Engineer: The target is a DUF6265 domain-containing protein from Pseudomonadota: MIKLLKSAMIAAALLSGACAAQAQTAAPLAVATIDDAAWLAGRWVGEGFGGQMEEAWTPPVGGQMVGHFRYWRDGQPQFYEFLMMDVVEGGVRMRVKHFNPDMVGWEEKAEWVTFEPVSAGPDALIFNGLEIRREGADRIVMTIRLRHGETITEEILRFQRAPL

The starting binder is a nanobody, numbered sequentially along its chain: QVQLVESGGGLVQAGGSLRLSCAASGSTNGILYMGWYRQAPGKQRELVAAIFVGGATEYGDFVKGRFTISRGNAKNTVYLQMNSLSVEDTAVYYCAALSFGLSGSLRIYWGQGTQVTVSS

A model of the two together, with the target as the first chain:
């Protein structure tokens, strides 16, 4: 049974952001590059939503990283994603297209899901609605926002680095 | 937006059967799963059955093999075949769908519900 399905009616638990004091200086603003996401390269396996997950990213090439995501339950594929990160004004952006197990796409030809950039650094890639945080060399934690009408909750997905 | 419309509820005697239908419309290409929940008076809404885009199914423990979820030919419709009904199955049955939006958010959509009443 999927914990997400059982908890669909539960009130939101919000993770509040910390208040950070920042010095205002005349220093140039840092320019994001795709290399800020390079630590995500590799294969990552985990569990979530009552099933098994795999995400994999290849190293940066030409200002982009590409990857895939797969979700399955009891050995049955449920859907796939093609993933791309690139750099735009504002930082590293992630875009996603989804596919059925028979490769029929969900999004129209010129549509995709977009996670807009918030910040990128050596230990985290932060997007609107998705956070990917590093825990050492071999673990990542993804936090994804789930909307229940007007209520927002967060789902925490834990992955371990795995060989190909 | 996804809209969900249930049908097939009603009054049935214990031991009888009903078949519920749920049709999804609107932006249905992002539906990860569809399913049925129920809520009896004074109780919390509970999972009855779900079917994922890839065909995997899940049932609430109380179902005990009596109910079967299936998908229609158009894949935007799900059915719940309910056999061997008992008074404890009396509830409002809600269709639900979990969907990805283009803005990167997961959303849960609910139908208005259909009443199932089982008489002894």
């Amino acid at each position: 049974m999927i914990k997400l399905l059982k908890s669909a009616m539960i009130a939101a638990a919000l993770l509040s952001g910390a208040c950070a004091a920042q010095a205002q200086t005349a220093a140039p603003l840092a320019v994001a590059t795709i290399d800020d996401a390079a630590w995500l390269a590799g294969r990552w396996v985990g569990e979530g939503f009552g099933g098994q997950m795999e995400e994999a990213w290849t190293p940066p090439v030409g200002g982009q990283m590409v990857g895939h995501f797969r979700y399955w339950r009891d050995g049955q594929p449920q859907f796939y994603e093609f993933l791309m990160m690139d750099v735009v004004e504002g930082g590293v952006r992630m875009r996603v297209k989804h596919f059925n197990p028979d490769m029929v796409g969900w999004e129209e030809k010129a549509e995709w899901v977009t996670f807009e950039p918030v910040s990128a650094g050596p230990d985290a890639l932060i997007f609107n609605g998705l956070e990917i945080r590093r825990e050492g060399a071999d673990r990542i934690v993804m936090t994804i926002r789930l909307r229940h009408g007007e209520t927002i909750t967060e789902e925490i997905l834990r992955f371990q680095r795995a060989p190909l | 937006q996804v809209q969900l419309v249930e049908s097939g509820g009603g009054l049935v005697q214990a031991g009888g059967s009903l078949r519920l239908s749920c049709a999804a419309s609107g932006s249905t290409n992002g539906i990860l799963y569809m399913g049925w929940y129920r809520q009896a008076p004074g109780k919390q809404r509970e999972l009855v059955a779900a079917i994922f885009v890839g065909g995997a199914t899940e049932y609430g423990d109380f179902v005990k093999g009596r109910f079967t979820i299936s998908r229609g030919n158009a894949k935007n419709t799900v059915y719940l075949q309910m056999n061997s009904l008992s008074v404890e199955d009396t509830a409002v049955y809600y269709c639900a769908a979990l969907s990805f939006g283009l803005s990167g958010s997961l959303r849960i959509y609910w139908g208005q519900g259909t009443q199932v009443t089982v008489s002894s």

Where do they meet?

Analyst: Mostly along target strands and nearby loops. The binder's CDR1 faces target Phe79 and Trp106, CDR2 meets Arg73 and Gln78, and CDR3 reaches His98, Thr114 and the strand from Ile144 to His148. Every structure and binding outcome here is a computed prediction, not a measurement.

Engineer: Each round is compared with the template, the best design so far. If we swap in L106M, does the binder hold on any differently?

Analyst: Not really; the prediction is about the same, so the template stays. Methionine loses leucine's contact with target Phe49 but keeps the packing against Ile144 and Leu146 and the backbone hydrogen bond to Arg147.

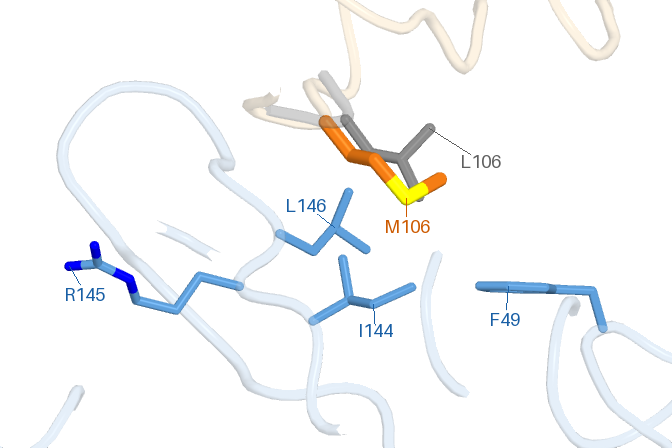
L106M, with the old side chain gray, the new one orange, and target Phe49, Ile144, Arg145 and Leu146 blue. These views use one predicted model apiece and draw its polar contacts as dashes; some don't hold up in repeat predictions, and the text doesn't count them.

Engineer: Weaker or stronger: the binder with Y59G?

Analyst: Neither, as modelled, so tyrosine stays. This CDR2 position makes no lasting target contact with either residue, which may explain why the ring is dispensable.

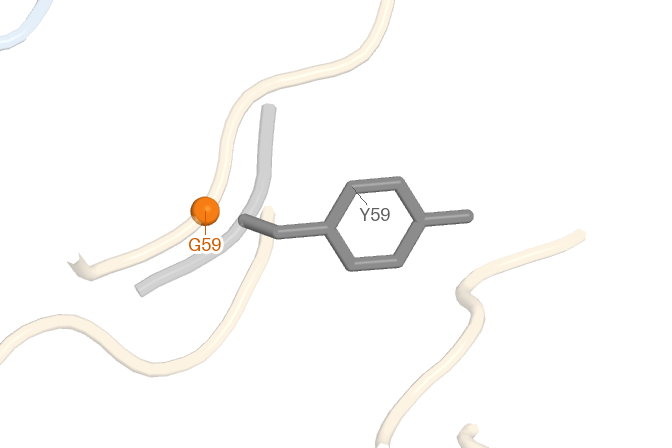
Y59G, with no target residue near enough to show.

Engineer: Would G30L leave the binder binding any differently from the template?

Analyst: Yes, far more strongly in the prediction. The CDR1 glycine only grazes target Trp106, whereas leucine rests against both Trp106 and Glu107. Covering the tryptophan ring with a hydrophobic side chain probably drives the gain. Among other shifts, binder Val53 replaces Leu32 against target Phe79. G30L joins the template.

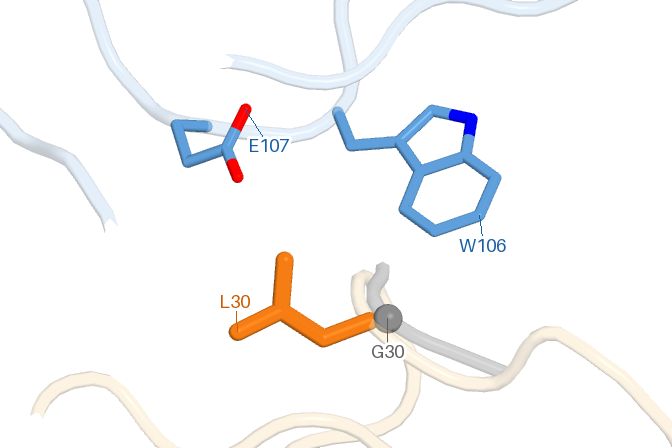
G30L beside target Trp106 and Glu107.

Engineer: What happens to binding when the binder carries Y33F and A56S?

Analyst: It is predicted to stay level, and neither mutation is kept. Binder Phe33 retains tyrosine's contact with target Leu5 but loses Ile2. Binder Ser56 adds a hydrogen bond to target Arg73, while binder Gly54 loses one to target Gln76. Gains and losses may cancel.

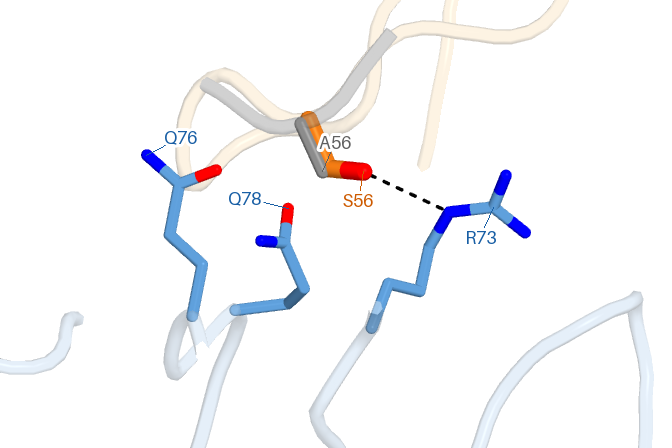
A56S beside target Arg73, Gln76 and Gln78.

Engineer: If we swap in E58W, does the hold change?

Analyst: Yes, the binder is predicted to lose some hold, so glutamate stays. It forms a salt bridge from CDR2 to target Arg73. Tryptophan lies against target Met9, Phe49 and Arg73 but cannot pair with the charge, and binder Tyr33 and Tyr37 both leave target Leu5. The new packing apparently fails to repay those losses.

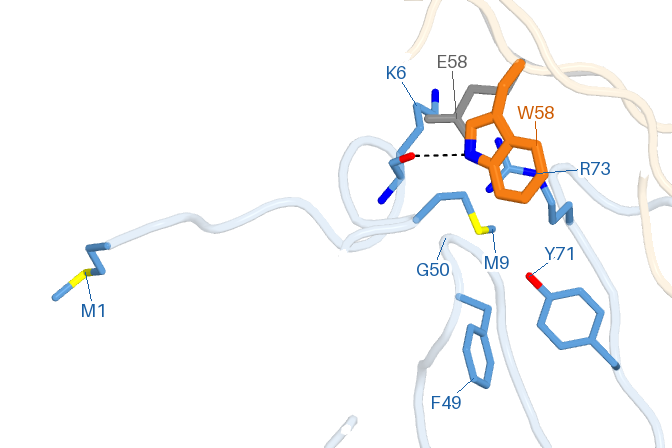
E58W among target residues including Met9, Phe49 and Arg73.

Engineer: Weaker or stronger with G101L?

Analyst: Stronger, by prediction, and it enters the template. Direct contacts hardly explain this: glycine brushes target Val113, and leucine merely brushes Val113 and Arg147. Nearby, binder Phe100 gains contact with target Phe79, and binder Ser105 with target Arg145, so replacing a flexible glycine may help settle CDR3.

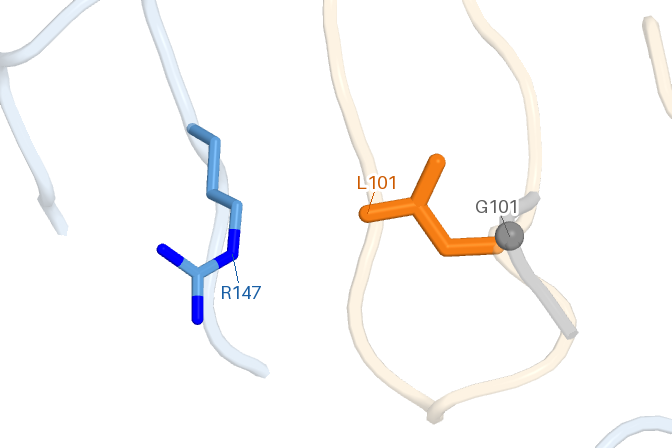
G101L near target Arg147.

Engineer: Would A56S alone bind any differently from the template?

Analyst: No, essentially no differently in the model, so alanine remains. Both residues sit against target Arg73 and Gln78 and bond to Gln78 through their backbone. Serine's extra hydrogen bond to Arg73 may only replace bonds to water.

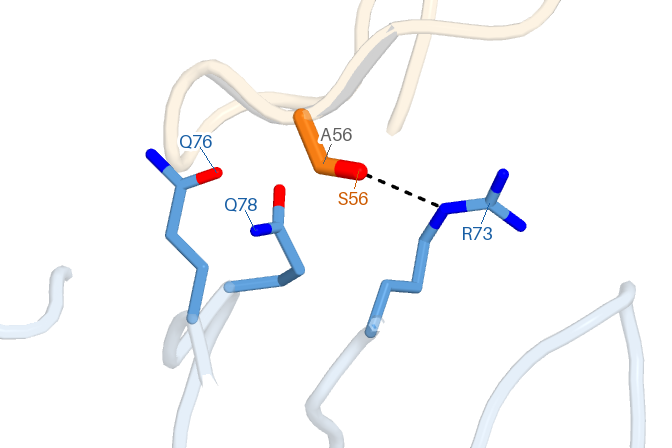
A56S with target Arg73, Gln76 and Gln78.

Engineer: What happens to binding with F100W?

Analyst: It is expected to stay level, and phenylalanine is retained. Its ring touches target Phe79, His98 and Trp106. Tryptophan keeps His98 and hydrogen-bonds to it, but exchanges the other partners for Val113, Phe115 and Ile144, seemingly an even trade.

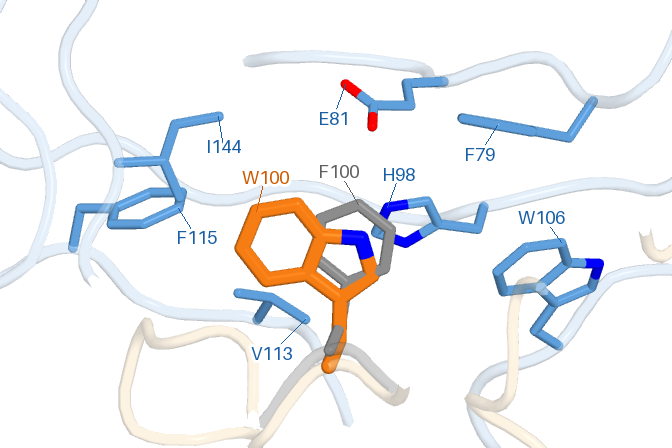
F100W amid target residues including Phe79, His98, Trp106 and Phe115.

Engineer: If we swap in L32F and S105G together, does the binder hold on differently?

Analyst: Yes, it is predicted to hold on better, and both carry forward. Binder Leu32 touches only target Trp106, while phenylalanine spans Trp106 and Phe79, a plausible aromatic fit. Binder Ser105 leans on target Arg145, while glycine lies lightly along Phe115, Gly129, Ile144 and Arg145. Binder Leu106 also picks up target Phe49. Since the mutations arrive together, neither can claim the gain alone.

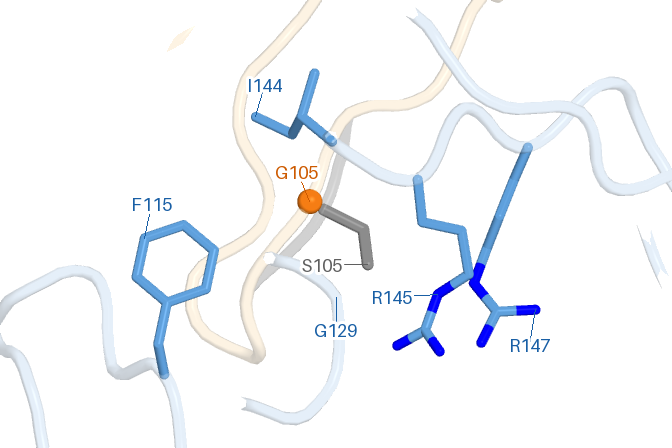
S105G beside target Phe115, Gly129, Ile144, Arg145 and Arg147.

Engineer: Weaker or stronger: the binder with G105V?

Analyst: Weaker, as computed, so glycine stays. Valine presses on target Arg145 and gives up the light contacts with Phe115, Gly129 and Ile144. A branched side chain may keep this stretch of CDR3 from lying close to the target.

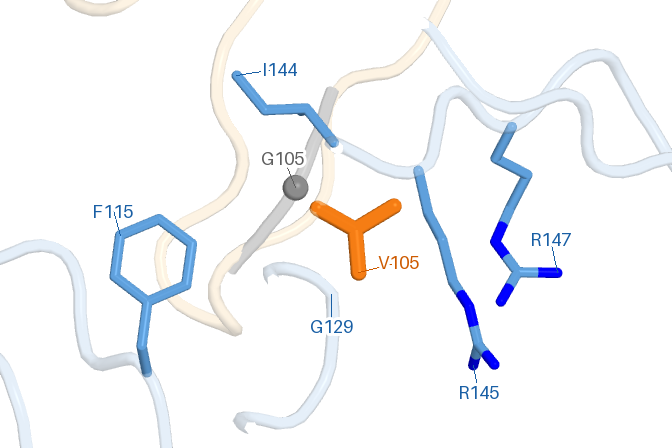
G105V beside target Phe115, Gly129, Ile144, Arg145 and Arg147.

Engineer: Would F32N bind any differently from the template?

Analyst: Yes, more weakly in the prediction, and it is set aside. Asparagine keeps target Trp106 but loses Phe79, suggesting that a small polar group suits this aromatic patch poorly. New hydrogen bonds elsewhere, to target Glu111 and His148, do not make up the difference.

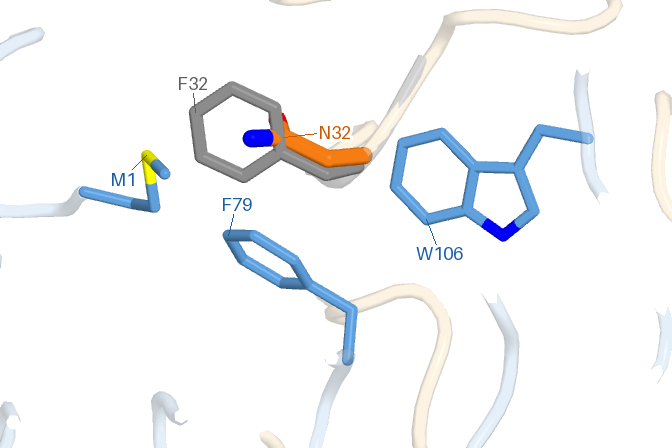
F32N with target Met1, Phe79 and Trp106.

Engineer: What happens when the binder carries G55Q?

Analyst: Modelled binding stays level, leaving the template unchanged. This CDR2 position hydrogen-bonds to target Gln78 through its backbone, which glutamine supplies just as glycine does.

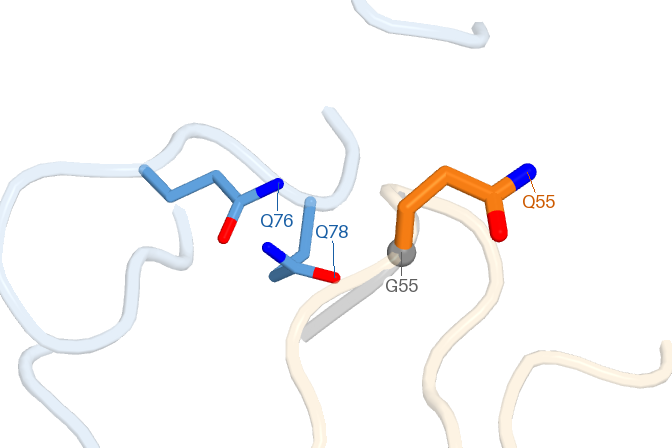
G55Q near target Gln76 and Gln78.

Engineer: If we swap in L101Q, is the hold any different?

Analyst: Not really; it is predicted to be much as before, so leucine remains. Leucine skims target Val113 and Arg147, and glutamine only Val113. Since a polar residue serves about as well, the earlier gain here probably owes more to replacing glycine than to hydrophobic packing.

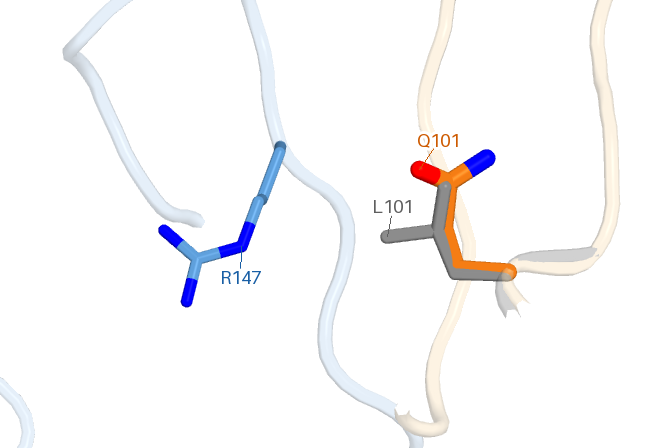
L101Q near target Arg147.

Engineer: Weaker or stronger: L106M on the present template?

Analyst: Neither, the prediction says, and leucine stays. Both residues cover target Phe49, Ile144 and Leu146 and pair with the backbone of Arg145 and Arg147. Methionine also reaches target Glu155, without evident benefit.

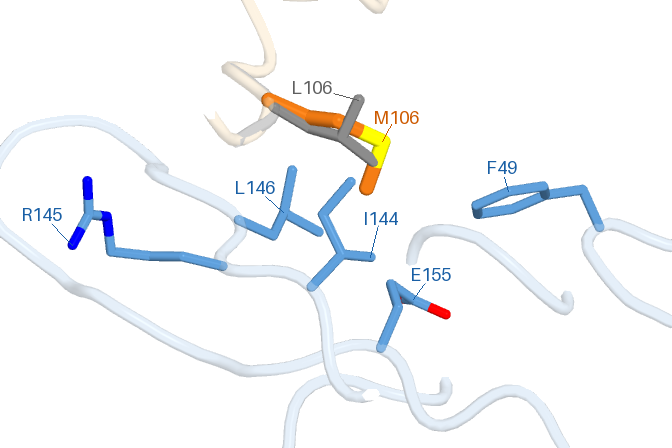
L106M with target Phe49, Ile144, Arg145, Leu146 and Glu155.

Engineer: Would F52A with L102F leave the binder binding differently?

Analyst: Yes, more weakly as modelled, so neither is adopted. Binder Phe52 lies against target Tyr71, Arg73 and Gln78, while alanine reaches only Gln78. Binder Phe102 keeps leucine's contact with target Glu111 and its backbone bond to Thr114, and adds Trp112. Losing the CDR2 ring looks the likelier cause, but neither mutation is tested alone.

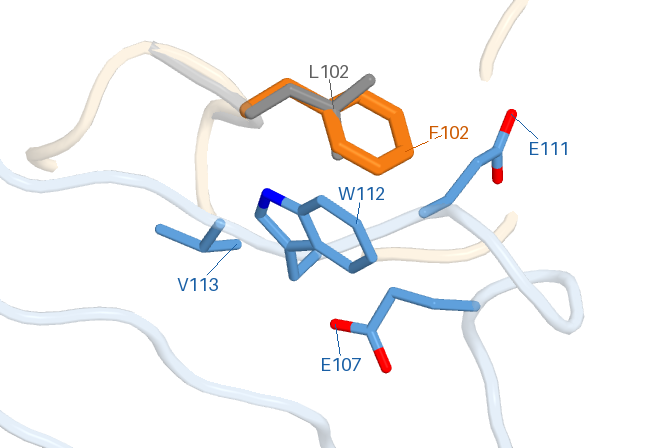
L102F beside target Glu107, Glu111, Trp112 and Val113.

Engineer: What happens to binding with L106I and I108L?

Analyst: It is expected to stay level, so the template stands. Binder Ile106 keeps leucine's partners, and binder Leu108 loses target Ile10 but still meets His148. The backbone bonds to target Arg145 and Arg147 persist, so this strand pairing seems to tolerate similar hydrophobic shapes.

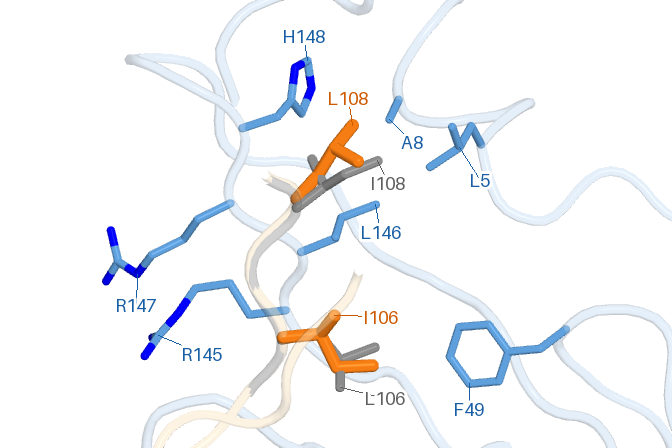
L106I and I108L along target Arg145 to His148, with Leu5, Ala8 and Phe49 nearby.

Engineer: Which design ranks best overall?

Analyst: The one carrying G30L, L32F, G101L and S105G, predicted to bind far better than the start, with a confidently modelled interface: QVQLVESGGGLVQAGGSLRLSCAASGSTNLIFYMGWYRQAPGKQRELVAAIFVGGATEYGDFVKGRFTISRGNAKNTVYLQMNSLSVEDTAVYYCAALSFLLSGGLRIYWGQGTQVTVSS

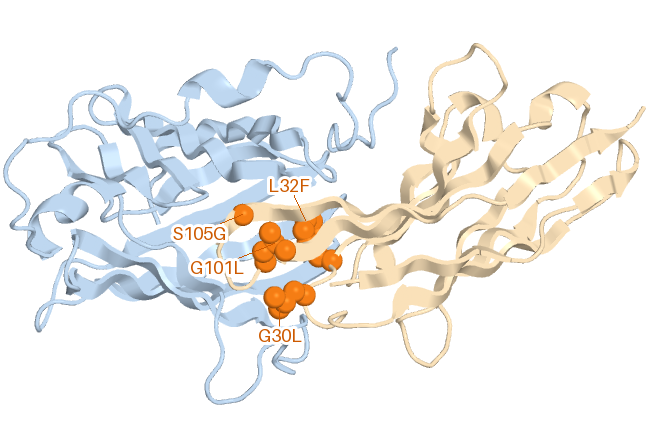
The whole final complex, with the target pale blue, the binder pale orange and side chains that differ from the start as orange spheres.

Engineer: What does this target want from a binder?

Analyst: The predictions favor hydrophobic cover for target Trp106 and Phe79. Leucine at binder position 30 gives the largest gain, and aromatic rings at 32 and 100 share that patch. In CDR2 they favor keeping Glu58 opposite target Arg73, and probably the Phe52 ring, while the backbone of binder positions 54 to 56 bonds to target Gln78.

CDR3 pairs its backbone with target Thr114, Arg145 and Arg147. There the predictions favor leucine or glutamine over glycine at binder position 101, and glycine over valine at 105, with medium-sized hydrophobic residues about interchangeable at 106 and 108. Extra side-chain hydrogen bonds at binder positions 56 and 100 bring no clear benefit. The changes they argue against are trading the salt bridge at 58 for bulk, putting a small polar residue at 32, and crowding 105.